The target is the serine/threonine phosphatase Stp from Bacillota.

Target sequence: MKCAYGSNVGSLRKVNQDAYLAATIKNVDRISYVFAVADGLGGHRSGEIASRTAVDFIKNNLSGIKNYFDPEEMMSFVKSINLELKKIGDDEPARLGMATTLTMCIVDGNYLCICHVGDSRTYSITADEIIRLTKDHSLVQILVDEGKITQEEAEIHPQKNVITRALGTDNSVNVDFYRYEINPQATYLICSDGLFNMVCDQDIKTVVMENSLEDAAKKLIDLANINGGKDNITVVLFKPLEGVPNAQ

Starting binder: MRLYFKDDKERVERFLEQLKKFIEEDKIDKGSLAKLVPEADDDRAFLILYVPPETFPKFIEIIFEEYLRR

A model of the two together, with the target as the first chain:
């Protein structure tokens, strides 16, 4: 896997409450990859603590998972993050109500699995199309699903920033689990809403397809800032290696 | 149902004021709870709103009414 990433406070904020992870997981018989974005929520720098705690928990504990493609095992892992965050928030009055989104991608063999809570997103991007692999846990997405507004109306809705799930505020949380076969022609993007609230899907596709991964990560952040930079901006790009090893 | 509202401090505070007014006018159930998390470093606020599932359709209608007034 080849990857690139970036995180920027944006143009209007003083604190970056996003966190990300890009790491390898060395198992007994193989190497797997983890990529994640967490968008932290809460005052007194609690959002920064929440998102970093989620990412650090993944980094420190994911190697203990036996089967990344078992939905019950992976959803239980994310629920453990939820309980860790809730314990911190309950024990420290300044941290009360701290929360984070989490979108975690694991690449193992030819498969991608995603654990998802909140409105960070995973995209699959090819020359032909850009596809959202995750469904936003948002108020506007409920309205779209119920047929009350179109997806286009959701993108400009004044309440588009209201999310319906986060880690850390309740003893229970519903975690979405997705499984996909890796498309060798795709570039995958995990991002926080600071990107996609400022940059439309077609412009994201164009930047990703016309640039190296490293340049694309930088240009996406720059474009989000040019278009307003209203929130923290985090991107993680990853793609399969072409012809390596080119075993013959 | 829990709703998490993160936005500019002024927008969150305006929403909270309108929510309180709707409760006073009995437009939404008094059982709905709003919790303003202490303000972020000067530029954003975070609101947790607890909406009972049975009142959520009414809450959605109110949100549409506010959207149309925009």
């Amino acid at each position: 896997m080849k990857c690139a990433y970036g995180s920027n406070v944006g143009s209007l904020r003083k604190v970056n409450q996003d966190a990300y992870l890009a790491a390898t997981i060395k198992n007994v018989d193989r190497i797997s990859y983890v990529f994640a974005v967490a968008d932290g929520l809460g005052g007194h720098r609690s959002g920064e603590i929440a998102s970093r705690t989620a990412v650090d928990f993944i980094k420190n504990n994911l190697s203990g998972i036996k089967n990344y493609f078992d939905p019950e095992e992976m959803m239980s892992f994310v629920k453990s993050i939820n309980l860790e965050l809730k314990k911190i928030g309950d024990d420290e009055p300044a941290r009360l109500g701290m929360a984070t989104t989490l979108t975690m991608c694991i690449v193992d063999g030819n498969y991608l699995c995603i654990c998802h809570v909140g409105d960070s997103r995973t995209y699959s991007i090819t020359a032909d199309e850009i596809i959202r692999l995750t469904k936003d846990h948002s108020l506007v997405q409920i309205l779209v699903d119920e047929g009350k507004i179109t997806q286009e109306e959701a993108e400009i809705h004044p309440q588009k920033n209201v999310i319906t799930r986060a880690l850390g505020t309740d003893n229970s949380v519903n975690v979405d689990f997705y499984r996909y076969e890796i498309n060798p022609q795709a570039t995958y993007l995990i991002c926080s809403d600071g990107l996609f609230n400022m940059v439309c899907d077609q412009d994201i596709k164009t930047v990703v397809m016309e640039n190296s991964l490293e340049d694309a990560a930088k240009k996406l952040i720059d474009l989000a800032n040019i278009n307003g930079g209203k929130d923290n901006i985090t991107v993680v790009l990853f793609k399969p290696l072409e012809g390596v090893p080119n075993a013959q | 149902m829990r709703l998490y509202f993160k936005d500019d401090k002024e927008r969150v505070e305006r929403f909270l004021e309108q929510l309180k007014k709707f409760i006073e006018e009995d437009k939404i159930d008094k059982g709905s709870l709003a919790k303003l998390v202490p303000e972020a470093d000067d530029d954003r606020a975070f609101l947790i709103l607890y909406v009972p599932p049975e009142t959520f359709p009414k809450f959605i209608e109110i949100i549409f009414e506010e959207y149309l007034r925009r």

All structures and changes in binding described here are computed predictions, not measurements.

## Design 1: Y4D/A40N/R44E

Predicted binding for Y4D/A40N/R44E is far weaker than for the starting binder, which remains the running best. Binder Y4 lies against target I163 to A166 and T169, binder R44 forms a salt bridge with target D231, and binder A40 only grazes target H44. The variant cannot be placed reliably. Losing the ring and putting an acid near target D231 could both be costly, but their effects are not separated.

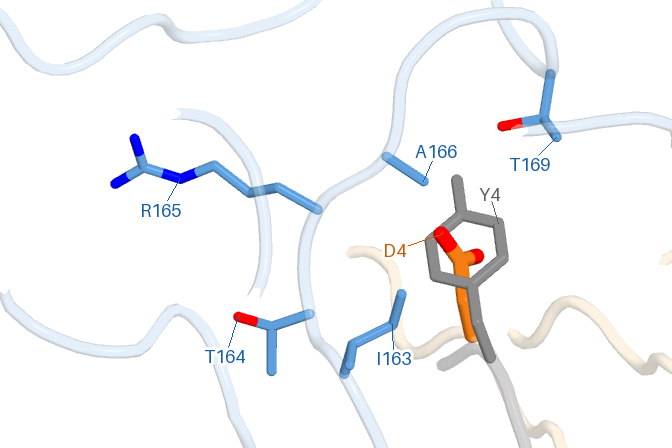
Y4D beside target I163 to A166 and T169, with the old side chain gray, the new one orange and target residues blue. These views use one predicted model apiece and draw its polar contacts as dashes; the text follows the consensus of the predictions, so the two can differ.

## Design 2: Y4K/D42E/R70Q

The computed outcome of Y4K/D42E/R70Q is a large loss, again without a trustworthy binding mode. Binder D42 and R70 only brush target K14 and P158, so suspicion falls on binder position 4, where a charged, flexible lysine probably cannot replace a well-seated ring.

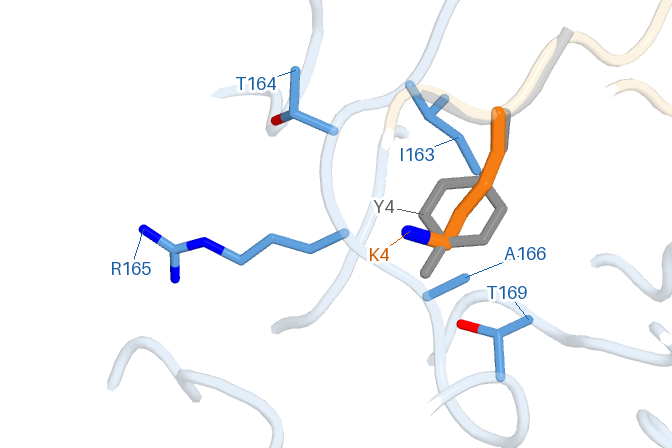
Y4K beside target I163 to A166 and T169.

## Design 3: R2H/Y4F/I60V

The binder takes R2H/Y4F/I60V, and predicted binding improves, making this the running best. Binder F4 keeps the main-chain hydrogen bond to target I163, gives up the tyrosine's bond to T169, and now reaches target L41 and A99. Binder H2 hydrogen-bonds to target D170 in place of a salt bridge, while V60 exchanges target L139 and L143 for I142. A plain phenyl ring plausibly suits its largely hydrophobic surroundings, though no single mutation can be credited.

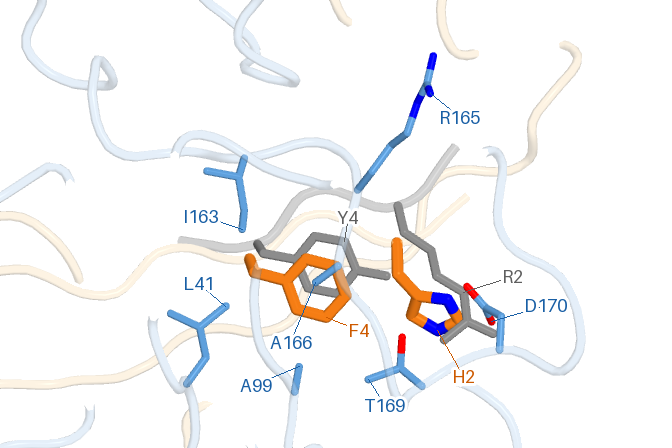
Y4F and R2H with target L41, A99, I163, A166, T169 and D170.

## Design 4: K6R

Modelled binding for K6R is stronger than for the running best, so it is carried forward. The lysine hydrogen-bonds to target Q17 and the G40 backbone. Arginine keeps the G40 bond and forms salt bridges with target D39 and D231. Its broad guanidinium seems better able to span these carboxylates, despite the positive charge of target R13 nearby.

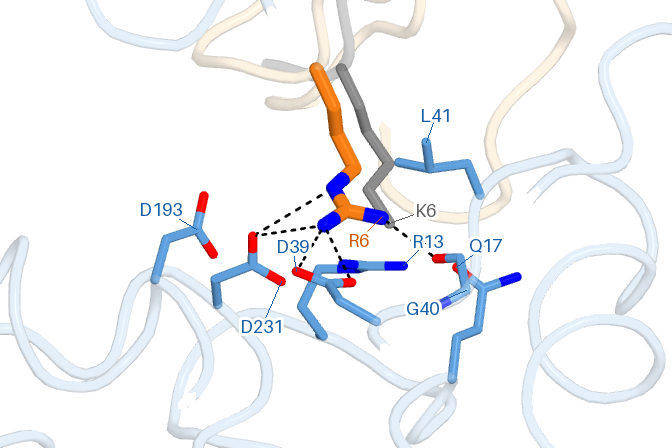
K6R among target R13, Q17, D39, G40 and D231.

## Design 5: Q18M/I48L/F64H

The predicted result of Q18M/I48L/F64H is an improvement, and all three are kept. Binder L48 adds target L96 to its contact with G97. Binder H64 stays against target L143 and K148 but leaves I149, and M18 has no persistent partner where glutamine skimmed target Q159. The added packing may help, but these small changes do not clearly explain the gain.

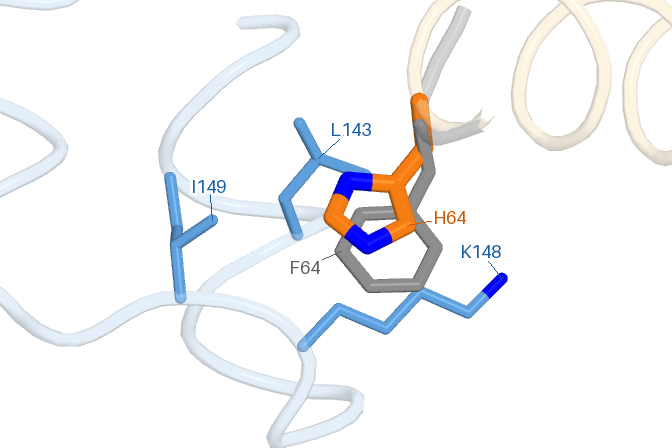
F64H beside target L143, K148 and I149.

## Design 6: H2P/D41E/R44T

With H2P/D41E/R44T, computed binding is severely impaired, and the set is dropped. In the running best, binder H2 hydrogen-bonds to target D170, while binder D41 and R44 pair with target R13 and D231. The variant has no dependable placement. Proline may disrupt the binder's first strand, and threonine lacks the reach and charge to replace the arginine.

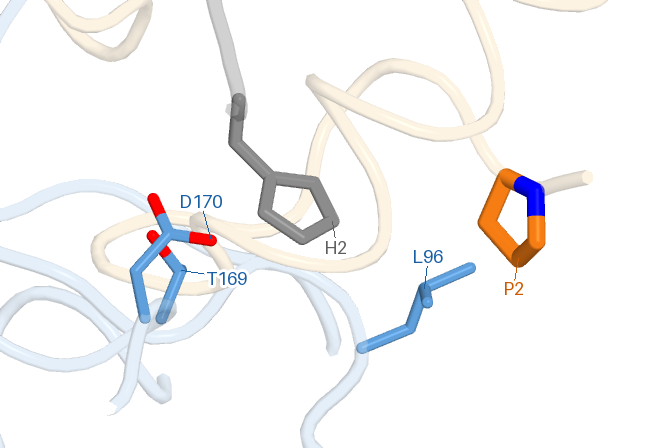
H2P laid onto the earlier design's pose, near target L96, T169 and D170.

## Design 7: R11W

Predicted affinity for R11W falls far below the running best. Binder R11 rests on target P158, whereas tryptophan bonds to that residue's backbone and touches target Q159 and V162. Locally this looks attractive, but the binder moves, and its H2 and F5 lose contact with target T169 and N161. The rigid indole probably fits only by displacing the rest of the interface.

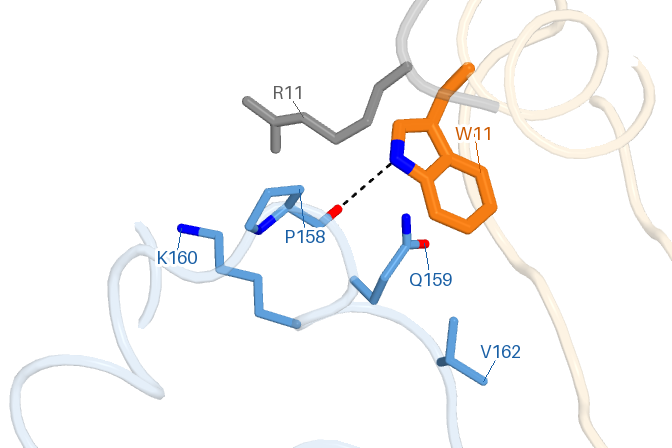
R11W beside target P158, Q159, K160 and V162.

## Design 8: V37L

The modelled outcome of V37L is essentially no change, so valine stays. Either side chain leans on target L96, suggesting that this loop position has room for an extra carbon but little use for it.

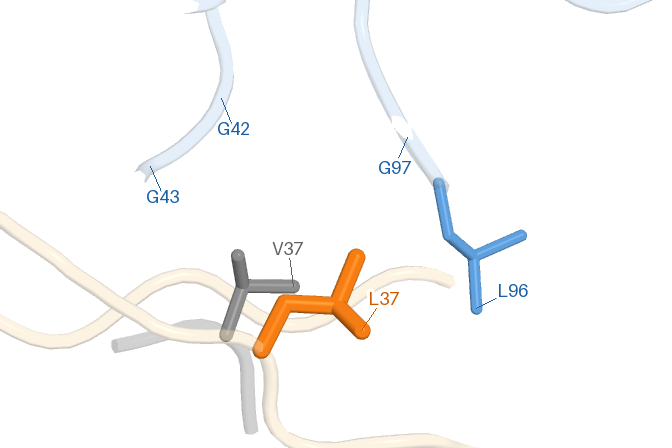
V37L near target G42, G43, L96 and G97.

## Design 9: V37L/E39Q/R44L

The binder takes V37L/E39Q/R44L, and predicted binding drops sharply, with no reliable docking. The mutations remove the charges that pair binder E39 with target R13 and binder R44 with target D231. Since V37L alone is neutral, one or both of those losses is the likely cause.

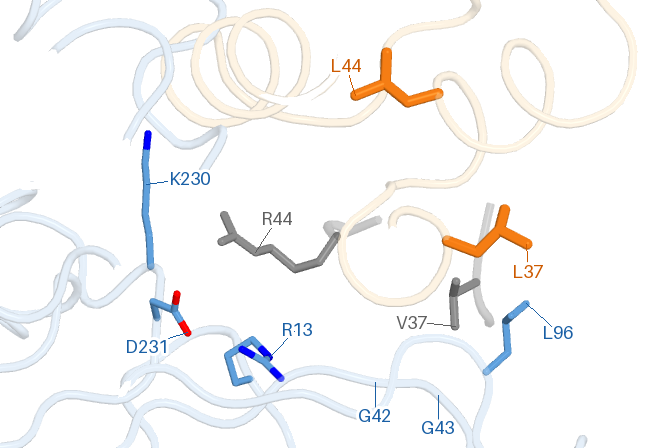
V37L and R44L laid onto the earlier design's pose, near target R13, L96 and D231.

## Design 10: F46L

Computed binding for F46L is about level with the running best, which keeps phenylalanine. The ring covers target L41, G42 and G97, while leucine reaches only G42. That wider coverage apparently adds little.

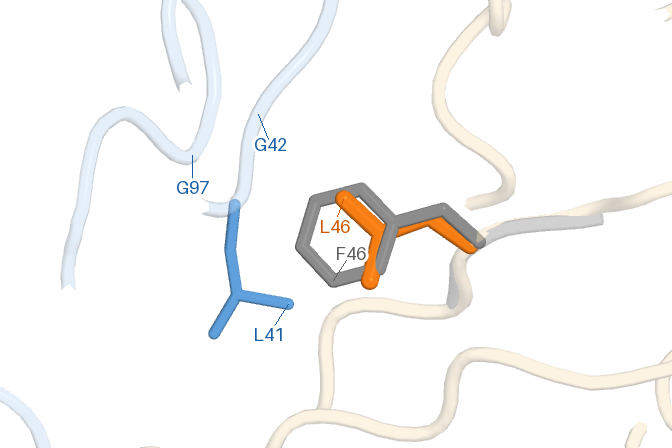
F46L beside target L41, G42 and G97.

## Design 11: F15H

The predicted outcome of F15H is a loss. Histidine keeps the contact with target Q159 and adds a hydrogen bond to it, yet binder D7 and R11 lose their packing against target N161 and P158. The new bond may not repay the disturbance to its neighbours.

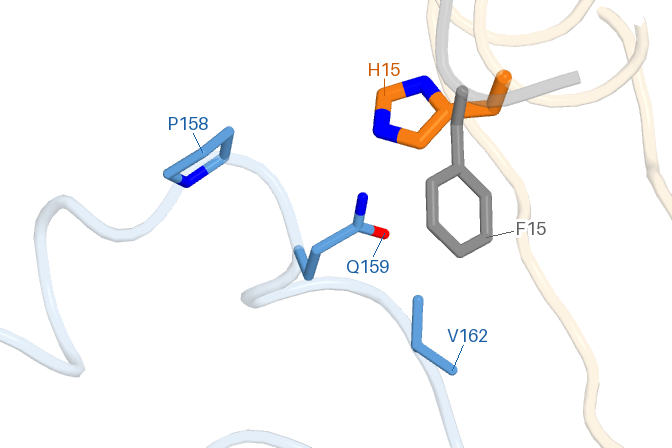
F15H beside target P158, Q159 and V162.

## Design 12: H2K

Introducing H2K has no net effect on modelled binding, and histidine is retained. Lysine trades hydrogen bonding with target D170 for a bond to the T169 backbone, while still lying against D170. No salt bridge appears, and the exchange seems roughly even.

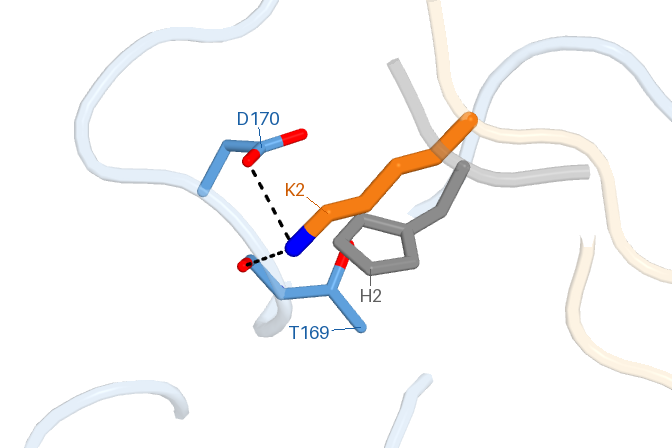
H2K beside target T169 and D170.

## Design 13: F4L/D7Y/A40L

Binding for F4L/D7Y/A40L is predicted to be far weaker than for the running best. Binder L4 keeps the main-chain bond to target I163 but no longer reaches L41, A99 or T169. Binder Y7 bonds to target Q159 instead of N161, and binder L40 loses the backbone bond to target K14. The whole binder settles differently. An underfilled pocket at position 4 is one plausible contributor.

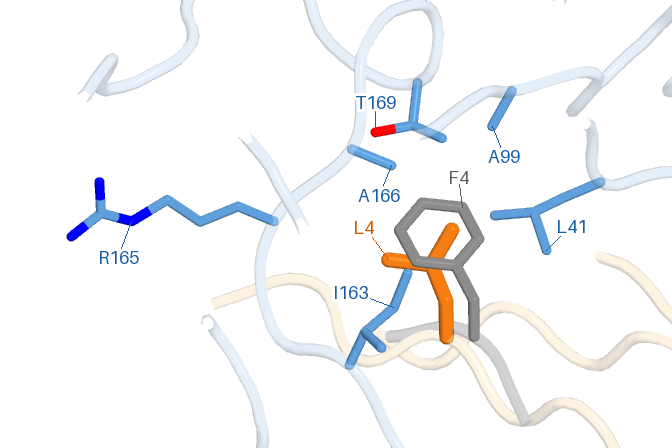
F4L among target L41, A99, I163, A166 and T169.

## Design 14: A40D

The computed outcome of A40D is an improvement, and it joins the running best. Alanine offers only a backbone bond to target K14. Aspartate instead sits against target G43 and hydrogen-bonds to the backbone of H44 and R45, while binder P38 gains a main-chain bond to target G43. Carboxylates are good acceptors for backbone amides, so this probably fastens the two loops together.

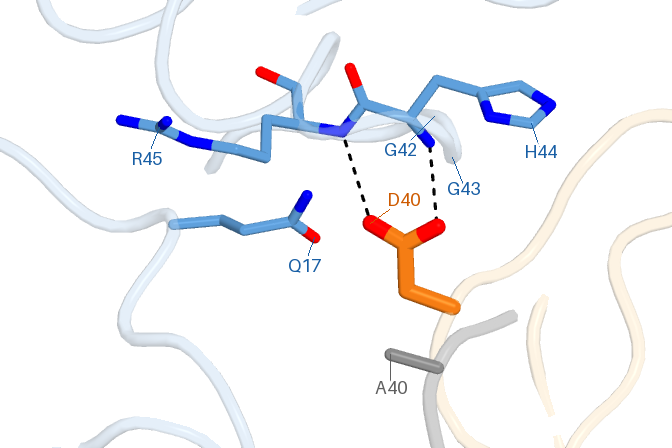
A40D beside target G42, G43, H44 and R45.

## Design 15: H2F

The binder takes H2F with no net change in predicted binding, so it is not kept. Phenylalanine touches target T169 and D170 as histidine does, but lacks its hydrogen bond to D170, implying that this bond is worth little.

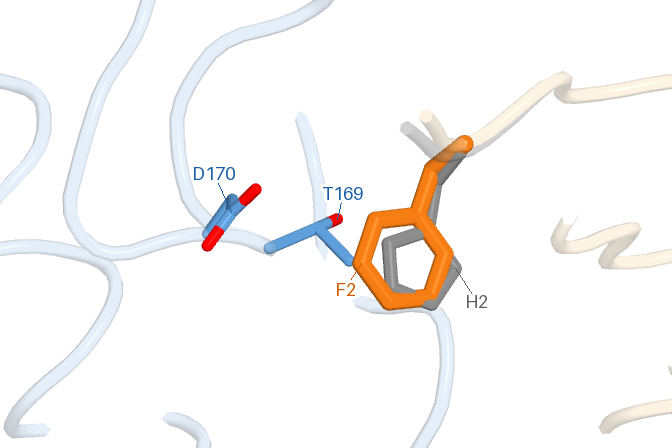
H2F beside target T169 and D170.

## Design 16: H2L

Modelled affinity for H2L roughly matches the running best, and histidine again stays. Leucine gives up target D170 and only skims I163, T164 and T169, while binder M1 picks up target T164. Evidently little depends on this side chain.

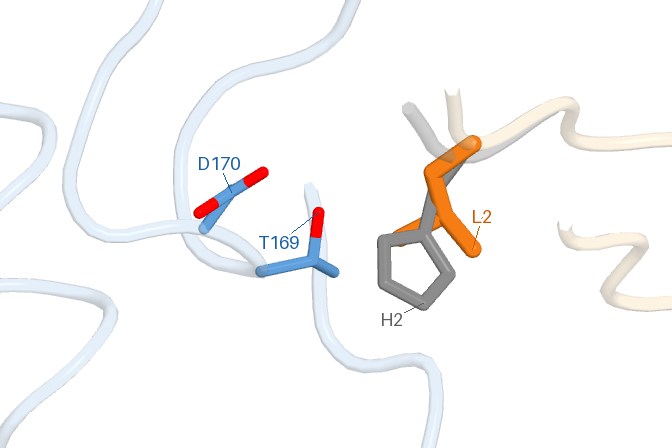
H2L beside target T169 and D170.

## Design 17: D42S/I63L/H64Q

The predicted result of D42S/I63L/H64Q is a loss. Binder S42 forfeits the salt bridge to target K14, and neighbouring D43 loses its own to target R13. Binder L63 meets target L139 more closely, and Q64 preserves contact with target L143 and K148. Weaker charge pairing in the loop is the likeliest explanation, though it is not tested alone.

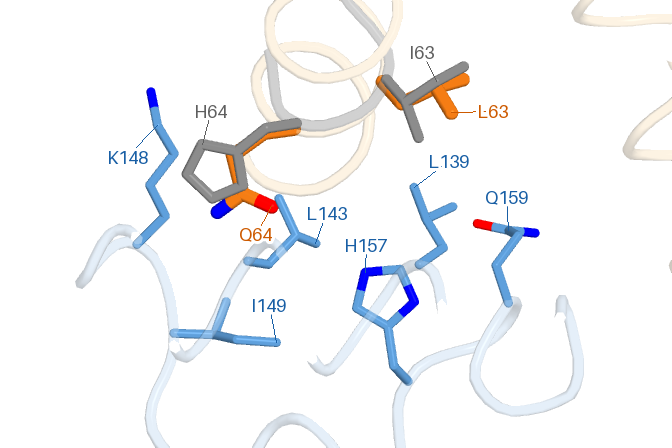
H64Q and I63L with target L139, L143, K148 and Q159.

## Design 18: F15Y

With F15Y, computed binding is greatly impaired, and phenylalanine stays. Both rings lie against target Q159, but binder F5 loses its contact there and binder R6 loses its bond to target Q17. These changes hardly account for so large a drop. Together with F15H, the result suggests that this position tolerates polar groups poorly.

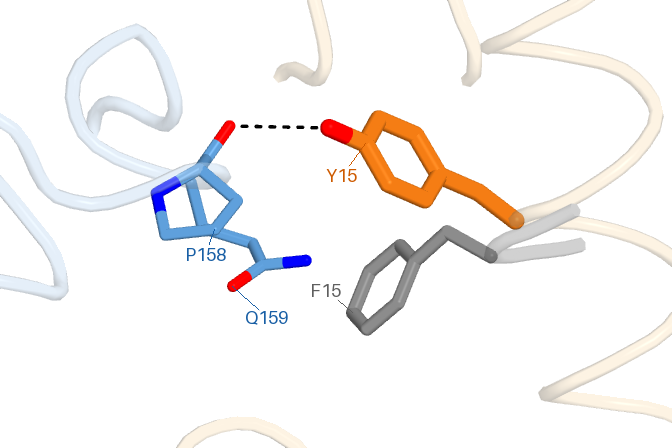
F15Y beside target P158 and Q159.

## The final binder

The overall best is design 14, carrying R2H/Y4F/K6R/Q18M/A40D/I48L/I60V/F64H. It is predicted to bind far better than the start, with a confidently modelled interface.

Final sequence: MHLFFRDDKERVERFLEMLKKFIEEDKIDKGSLAKLVPEDDDDRAFLLLYVPPETFPKFVEIIHEEYLRR

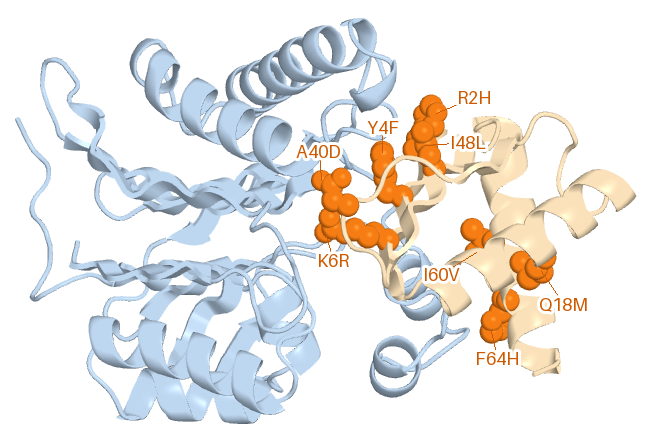
The final complex, with the target pale blue, the binder pale orange and side chains that differ from the start as orange spheres.

## What this target wants

The predictions favor a binder strand that bonds to the backbone of target I163, with phenylalanine at position 4 reaching target L41 and A99, and arginine at 6 bridging target D39 and D231. They also favor an acidic binder loop, with D40 holding the backbone of target H44 and R45, and D41 to D43 pairing with target R13 and K14. Binder R44 should stay opposite target D231. Single mutations support binder R6 and D40, whereas the case for F4, R44 and the other acids rests on contacts and combined mutations.

Binder positions 2, 37 and 46 tolerate the single substitutions tried. The models argue against tryptophan at 11 and polar rings at 15, and less directly against charged or smaller residues at 4 and any replacement of R44 tried here. A new hydrogen bond is not expected to help if the surrounding interface loosens to accommodate it.